# Refining a minibinder against a dinoflagellate phosphatase domain protein

The starting design is a 63-residue minibinder that lays two of its strands alongside strands of its target, an inositol polyphosphate-related phosphatase domain-containing protein from Dinophyceae. All structures and binding effects described here are computed predictions, not laboratory measurements.

Target sequence, possibly one domain of the protein: MWPLFEEAAIHFPPTYKFDAHTARYDSSKKQRVPSWTDRILWKRDPHIRPVAYHSVEGMQCSDHRPIFAQFEVQVDLSNWEGPDEDVPDSRRCWSSS

Starting binder: PPSLRVRQGNRWRTVTARRGGPSLVADDDPSFRIVSARLTDDGRLLVSVLAPHRPAPLEFRRQ

The two are predicted to dock like this:
């Protein structure tokens, strides 16, 4: 499908389709079968190592659960500058587009 | 400063690494968001990505 791309093992429940603002899968007349529509993959690269891959079950403002992935990336430090600002608040929901 | 370019589809985004703690990475792309980039003591960049829906095939390019 995407040649030379990798994906870590999926150990989280289907991320779609929820009744928004609940932990319940689709209760509408359509009753969609839950599925893993939401995925993160990376192009194969010896400098990239996956370290986390899971859904964020607490972010329930949409009919999807967001997915989270974490990677370690080898970098060159020769031009490093000083300390920086705080991490954005990722607990807030955001709109799908 | 050390930086990383991250690609999804035809868009590239830049992540600038910061020492000594959590780095702030702002990205307004609704298809995925880089929510942190933290430099470890041994020179690895720990990048955290949050994606709201659909497959997000990523390509990383070191600067």
């Amino acid at each position: 499908m995407w040649p030379l791309f990798e994906e870590a093992a999926i150990h989280f429940p289907p991320t779609y389709k929820f009744d928004a603002h609940t932990a319940r899968y689709d209760s509408s007349k359509k009753q969609r079968v839950p599925s893993w529509t939401d995925r993160i993959l990376w192009k194969r690269d010896p400098h990239i190592r996956p370290v986390a891959y899971h859904s964020v079950e607490g972010m329930q403002c949409s009919d999807h659960r967001p997915i989270f992935a974490q990677f370690e990336v080898q970098v060159d430090l020769s031009n490093w500058e000083g300390p920086d600002e705080d991490v954005p608040d990722s607990r807030r929901c955001w709109s799908s587009s | 400063p050390p930086s990383l370019r991250v690609r999804q589809g035809n868009r590239w985004r830049t992540v600038t690494a910061r020492r000594g703690g959590p780095s702030l990475v702002a990205d307004d792309d609704p298809s995925f968001r880089i929510v942190s980039a933290r430099l470890t003591d041994d020179g690895r960049l720990l990048v955290s990505v949050l994606a709201p829906h659909r497959p997000a095939p990523l390509e990383f390019r070191r600067q």

The binder's fourth strand makes backbone hydrogen bonds with the target's Ile67, Ala69, Phe71 and Val73, while its fifth pairs with the target's Arg39, Leu41 and Lys43. Binder residues Leu58 and Phe60 rest against hydrophobic target side chains, and Pro2, Ala17, Arg19 and Leu39 gather around the target's Trp80. Each step makes one or more substitutions in the binder and is compared with the current lead, the best design so far.

Step 1. Ser23Arg leaves predicted affinity about the same. Neither serine nor arginine holds a steady contact with the target from this loop, so the new positive charge seems to have no partner. A few contacts shift elsewhere, and the starting design remains the current lead.

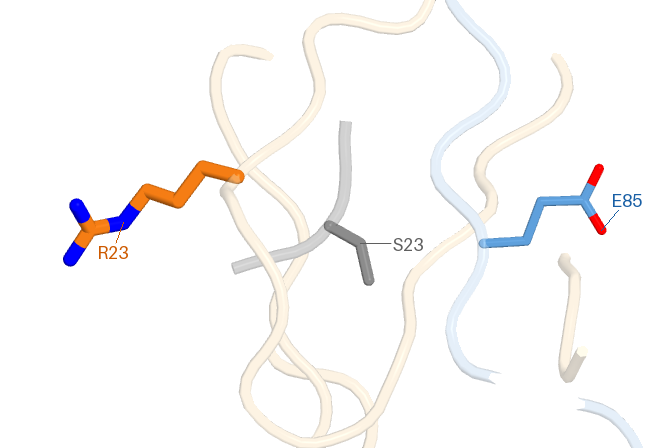
Ser23Arg near the target's Glu85, with the old side chain in gray, the new one in orange and target residues in blue. Only one of the repeated predictions is pictured each time, with dashes for its possible hydrogen bonds; the text follows the consensus of the predictions, so the two can differ.

Step 2. With Leu24Ser and Leu58Lys together, predicted affinity decreases. Leu24, in a loop, packed against the target's Val87 and Pro88. Leu58, in the fifth strand, lay against the target's Ile40 and made backbone hydrogen bonds with Leu41 and Lys43. Neither replacement keeps a steady contact, and the binder shifts position. Putting a charge against a hydrophobic surface is a plausible cause, though the serine may contribute. The pair is dropped.

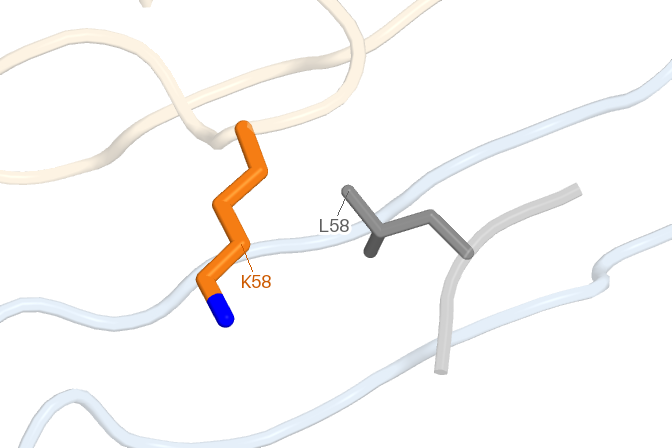
Leu58Lys, with the old binder laid onto the new pose and no target residue close enough to draw.

Step 3. Leu46Met makes no real difference to predicted affinity. In the fourth strand, methionine lies against the target's Gln70 and Glu72 just as leucine did. The two hydrophobic side chains are similar in size and appear to do the same job, so the current lead stands.

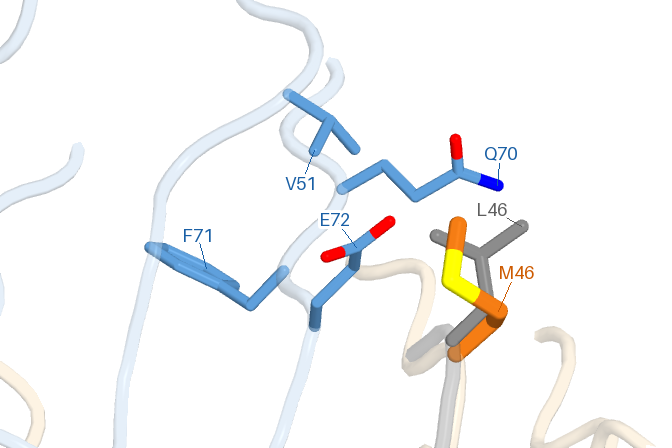
Leu46Met beside the target's Val51, Gln70, Phe71 and Glu72.

Step 4. Predicted affinity holds steady with Arg54Glu. This loop residue hydrogen-bonds to the target's Asp38 both before and after. The bond involves backbone, which may explain why reversing the side chain's charge matters so little. The substitution is not kept.

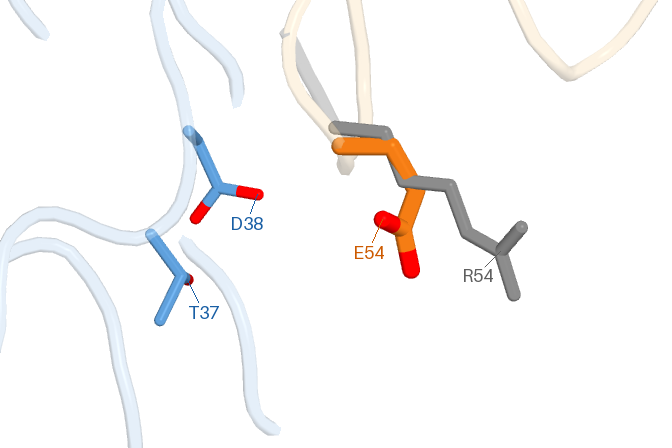
Arg54Glu beside the target's Thr37 and Asp38.

Step 5. Pro55Asp leaves predicted affinity essentially unchanged. The loop proline packed against the target's Trp2, whereas aspartate only grazes the target's Arg39. Meanwhile the binder's Val49 and Leu58 gain contacts with the target's Phe71 and Trp42, respectively, and other contacts fade. The gains and losses may balance, and proline stays.

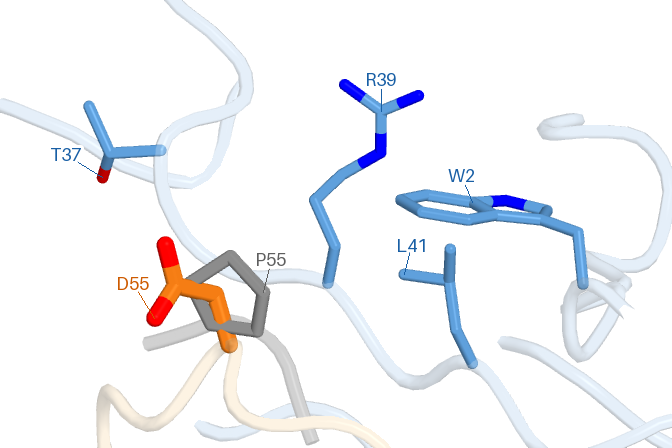
Pro55Asp with the target's Trp2, Thr37, Arg39 and Leu41.

Step 6. Arg19Phe, Arg54Tyr and Phe60Val arrive together, and predicted affinity decreases. Phe19 keeps the loop's contact with the target's Trp80, but Tyr54 loses the hydrogen bond to the target's Asp38. In the fifth strand, valine gives up the phenylalanine's packing against the target's Trp42, Ile48 and Phe71, and the binder settles differently. Removing a large ring from that hydrophobic patch is a likely cause, but it is not tested alone. All three are discarded.

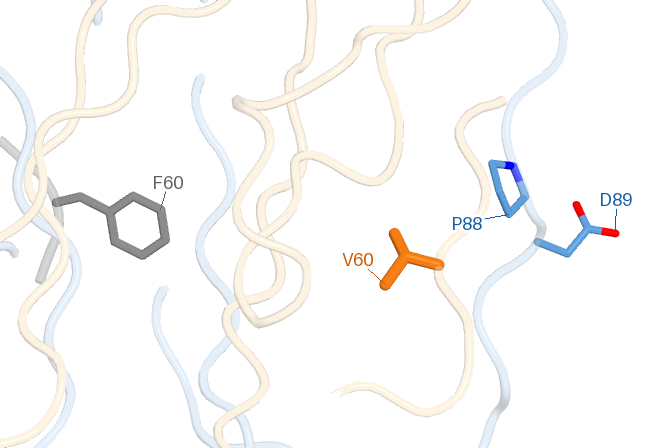
Phe60Val, with the old binder laid onto the new pose, near the target's Pro88 and Asp89.

Step 7. Pro2Ile has little effect on predicted affinity. Near the binder's N-terminus, proline touched the target's Trp80, and isoleucine reaches Val75 and Leu77 as well. A nonpolar side chain suits these neighbors, yet the wider contact brings no clear benefit. The starting design is still the current lead.

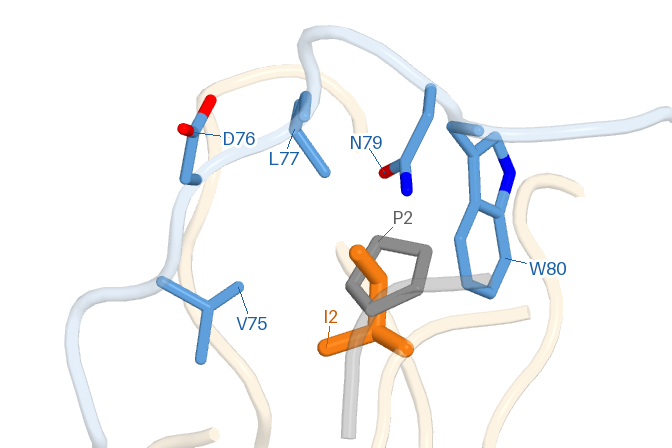
Pro2Ile among the target's Val75, Asp76, Leu77, Asn79 and Trp80.

Step 8. With Ser31Asp and Val49Met, predicted affinity increases. Loop position 31 has no steady target contact in either form. In the fourth strand, Met49 preserves the backbone hydrogen bond to the target's Ala69 and adds packing against Ala69 and Phe71. The binder's Leu58 also gains the target's Trp42. Fuller hydrophobic packing could explain the gain, although the two substitutions cannot be separated. Both enter the current lead.

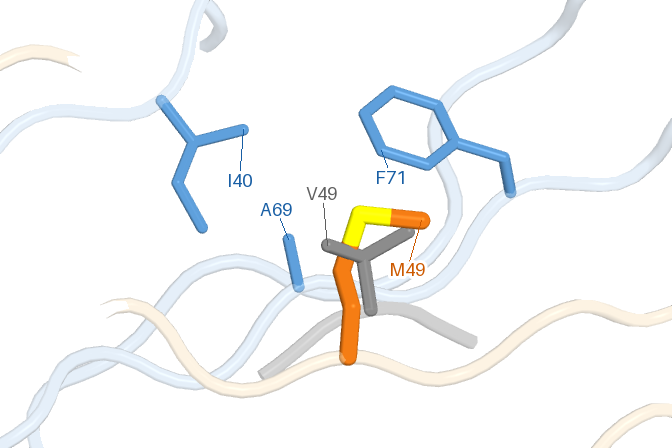
Val49Met beside the target's Ile40, Ala69 and Phe71.

Step 9. Leu4Val leaves predicted affinity roughly where it was. The shorter side chain still reaches the target's Val73 from the first strand. Elsewhere, the binder's Arg44 gains a contact with the target's Gln74, while its Gly43 loses a backbone hydrogen bond to the target's Val75. The current lead keeps leucine.

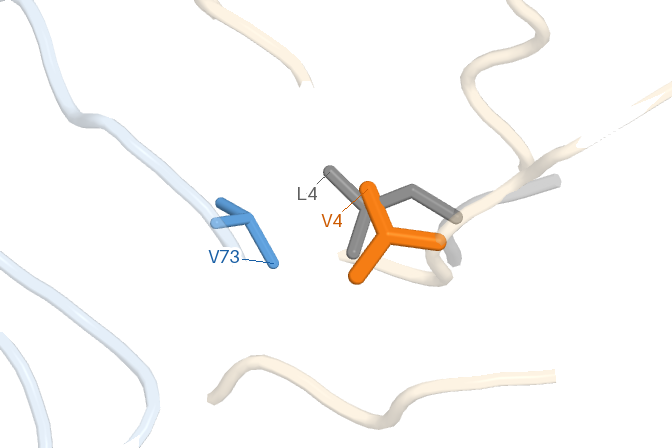
Leu4Val beside the target's Val73.

Step 10. Predicted affinity decreases sharply with Leu58His. Leucine packed against the target's Ile40 and Trp42 while its backbone bonded to Leu41 and Lys43. With histidine, the binder cannot be placed on the target with confidence, so its new contacts are unknown. A polar ring probably fits this hydrophobic site poorly, a reading consistent with the lysine in step 2. Leucine stays.

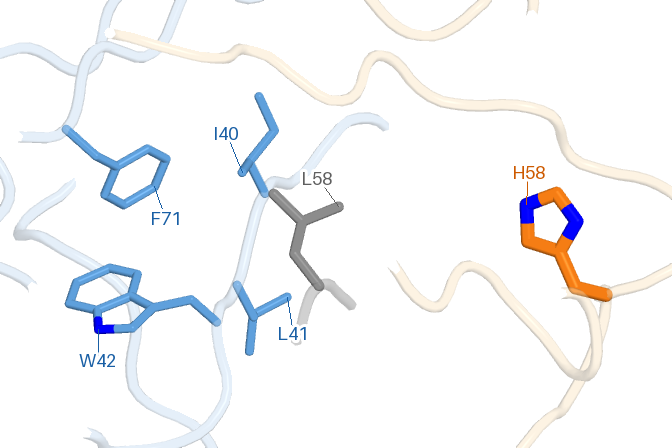
Leu58His, with the variant laid onto the earlier design's pose, beside the target's Ile40, Leu41, Trp42 and Phe71.

Step 11. Ser23Ile, Leu24Thr and Gly43Leu together bring a large decrease in predicted affinity. Loop positions 23 and 24 have no steady target contact in the current lead or the variant. At the start of the fourth strand, Gly43 made a backbone hydrogen bond with the target's Val75, and leucine trades it for packing against Leu77. That bond also vanished in step 9 at no clear cost, so its loss seems an incomplete explanation. Glycine may permit a backbone shape that leucine resists, or the loop substitutions may matter. None is kept.

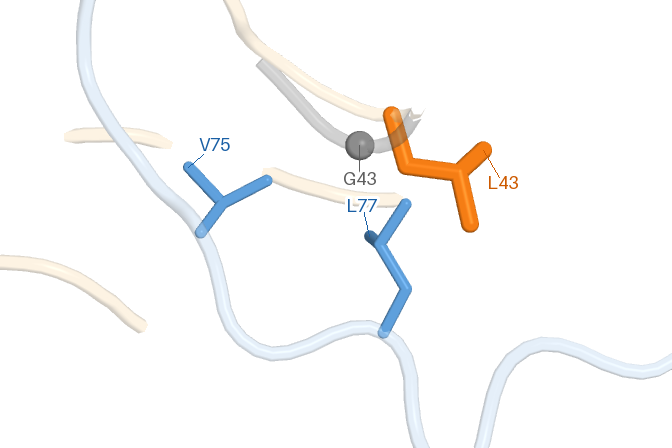
Gly43Leu beside the target's Val75 and Leu77.

Step 12. Combining Gly20Asp, Ser48Thr and Met49Val, the design sees its predicted affinity increase. Loop position 20 makes no steady target contact either way. In the fourth strand, Thr48 retains serine's hydrogen bond to the target's Gln70 and now packs against that residue instead of Phe68. The restored Val49 keeps its backbone bond to the target's Ala69 and packs against Ile40, where methionine touched Ala69 and Phe71. Threonine and valine both favor strands, which may help, though no single substitution can be credited. All three join the current lead, so methionine is evidently not required.

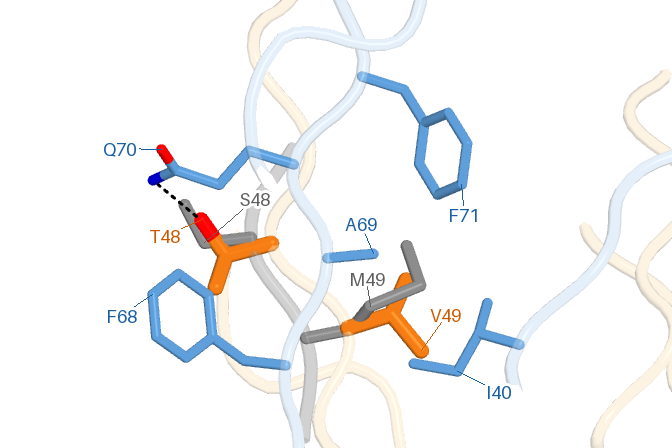
Met49Val and Ser48Thr with the target's Ile40, Phe68, Ala69, Gln70 and Phe71.

Step 13. Pro2Gln with Leu39Ile makes predicted affinity decrease. In the current lead, Pro2 nestles against the target's Val75, Leu77 and Trp80. Glutamine instead touches the target's Asn79 and forms a backbone hydrogen bond with it. In the third strand, position 39 switches from the target's Trp80 to Leu77. The binder's Pro1 and Arg19 also lose Trp80, while Leu4 and Leu45 pick it up. This rearranged cluster may hold the tryptophan less well, and the pair is dropped.

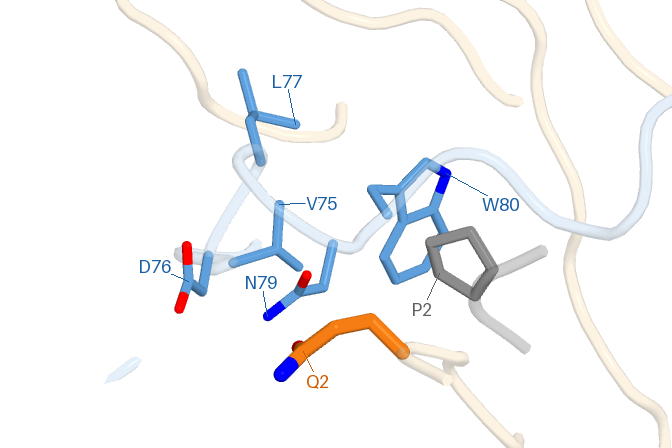
Pro2Gln among the target's Val75, Asp76, Leu77, Asn79 and Trp80.

Step 14. Predicted affinity decreases steeply with Pro1Met, Leu46Met and Leu50Gly. Met1 loses the terminal proline's contact with the target's Trp80. Met46 packs against the target's Val51 and Glu72, which leucine only brushed. Position 50 touches the target's Ile67 and Phe68 lightly both before and after. Since Leu46Met was tolerated in an earlier design, suspicion falls on the other two. Glycine may loosen the fourth strand, an effect that contacts alone would not reveal. The current lead is unchanged.

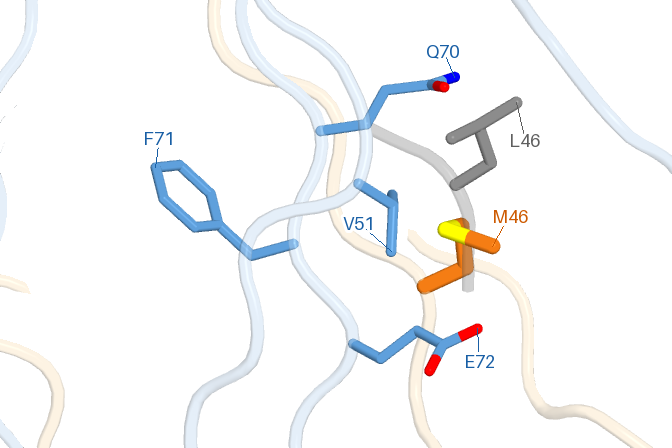
Leu46Met beside the target's Val51, Gln70, Phe71 and Glu72.

Step 15. Ala56Tyr decreases predicted affinity. This fifth-strand position keeps its backbone hydrogen bonds to the target's Arg39 and Leu41, and the large ring gains no steady packing. The binder's distant Pro2 loses the target's Val75, but the contacts offer no clear explanation. Alanine stays.

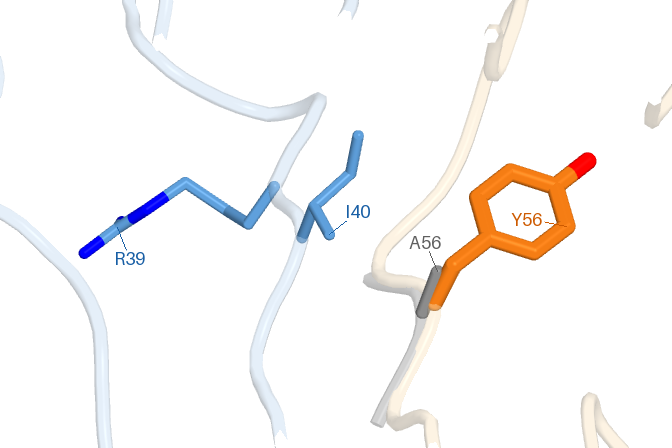
Ala56Tyr beside the target's Arg39 and Ile40.

Step 16. Pro2Ile returns, and this time predicted affinity decreases. Proline in the current lead already touches the target's Val75, Leu77 and Trp80, while isoleucine keeps only Val75. The binder's Pro1 loses the target's Trp80, and its Leu58 loses Trp42. In step 7 isoleucine widened the contact and here it narrows it, which may explain the different result. Proline is retained.

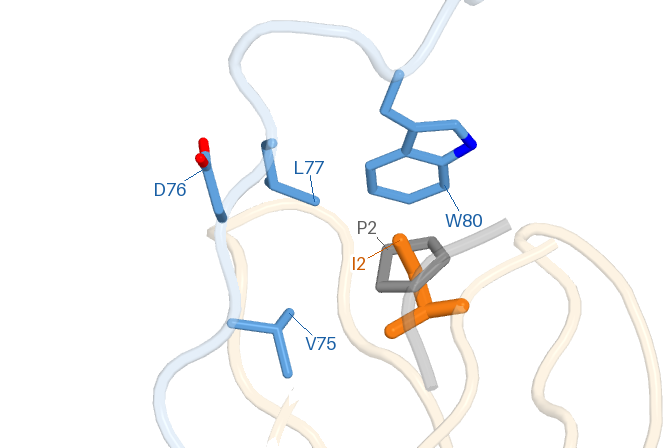
Pro2Ile beside the target's Val75, Asp76, Leu77 and Trp80.

Step 17. With Gly21Arg, predicted affinity increases. Neither residue makes a steady contact with the target, so the interface does not explain the gain. Replacing a flexible glycine might steady the loop that carries Arg19, but that is conjecture. Arg21 becomes part of the current lead.

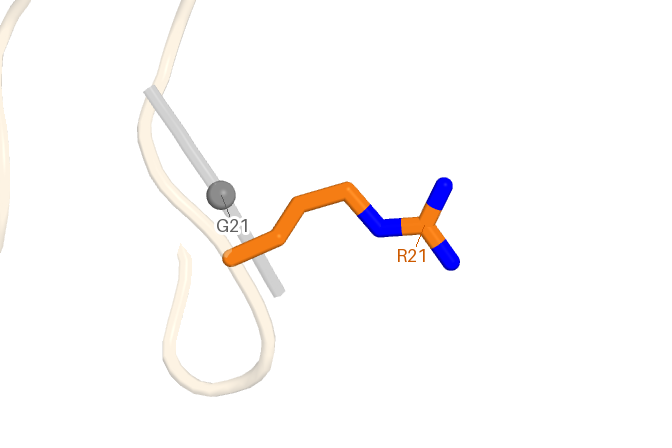
Gly21Arg, with no target residue close enough to draw.

Step 18. Leu4Val is tried again, and predicted affinity increases. Valine packs against the target's Val73 as leucine did, and the binder's Arg19 gains a hydrogen bond to the backbone of the target's Trp80. The smaller side chain may let this region settle more closely. Given the neutral result in step 9, any such benefit seems to depend on the surrounding sequence. Val4 is carried forward.

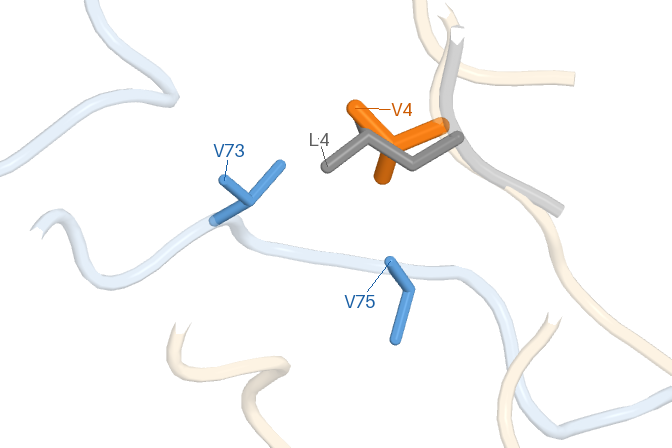
Leu4Val beside the target's Val73 and Val75.

Step 19. Pro2Lys, Leu39Tyr and Pro55Arg together decrease predicted affinity. Lys2 gives up proline's packing on the target's Val75, Leu77 and Trp80, and only skims Asp76 and Asn79. Tyr39 still touches the target's Trp80, while Arg55 moves from the target's Trp2 to Arg39, bringing positive charges together. The binder also loses Pro1's contact and Arg19's hydrogen bond with the target's Trp80. Those losses may outweigh new contacts with the target's Glu72 and Arg39, though no substitution is isolated. The set is discarded.

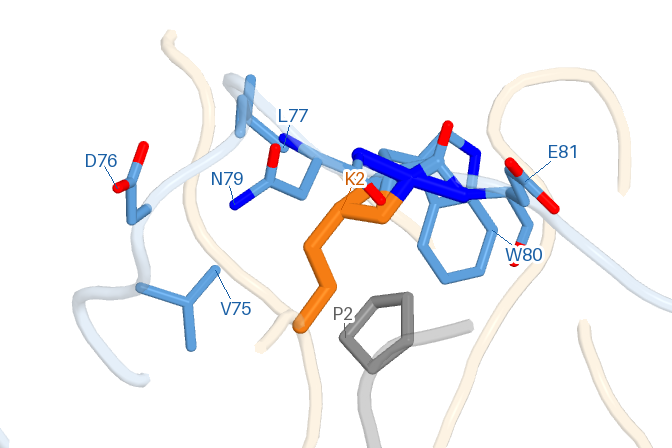
Pro2Lys among the target's Val75, Asp76, Leu77, Asn79, Trp80 and Glu81.

The best design overall is the one from step 18, which differs from the start by Leu4Val, Gly20Asp, Gly21Arg, Ser31Asp and Ser48Thr. Its predicted affinity is far higher than the starting design's, and its interface is modelled with confidence.

Final binder: PPSVRVRQGNRWRTVTARRDRPSLVADDDPDFRIVSARLTDDGRLLVTVLAPHRPAPLEFRRQ

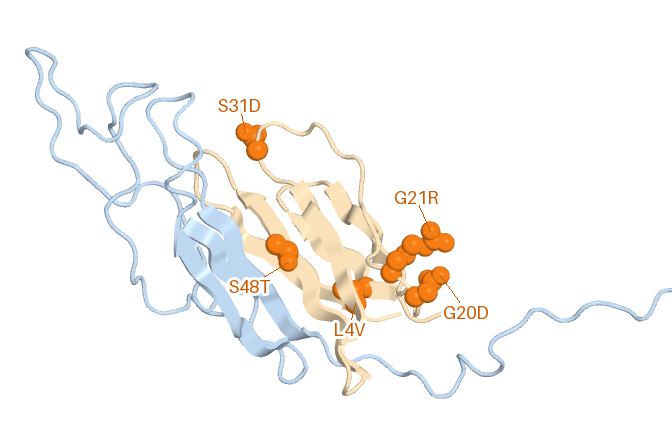
The final complex, with the target in pale blue, the binder in pale orange and side chains that differ from the start as orange spheres.

So what does this target want from a binder? The predictions favor backbone pairing on two fronts: binder positions 45, 47, 49 and 51 along the target's strand from Ile67 to Val73, and positions 56 and 58 along Arg39 to Lys43. Hydrophobic side chains accompany this pairing, with the binder's Leu58 and Phe60 covering the target's Ile40, Trp42, Ile48 and Phe71 between them. Leucine at 58 has the most direct support, while the case for a large ring at 60 rests on a combined change. The favored design also has small Ala56, hydrophobic Val49, and Thr48 offering a hydroxyl to the target's Gln70.

The predictions also favor a close fit around the target's Trp80, supplied by the binder's Pro1, Pro2, Ala17, Arg19 and Leu39, with compact Val4 against the target's Val73. They disfavor histidine at binder position 58, tyrosine at 56 and, once proline is well seated, isoleucine at 2. More tentatively, since these came in groups, they argue against lysine at 58, polar side chains at 2, a small residue at 60, bulk at 43 and glycine at 50. Binder positions 23, 46, 54 and 55 each tolerated a single substitution in the starting design, and look like the places with the most freedom.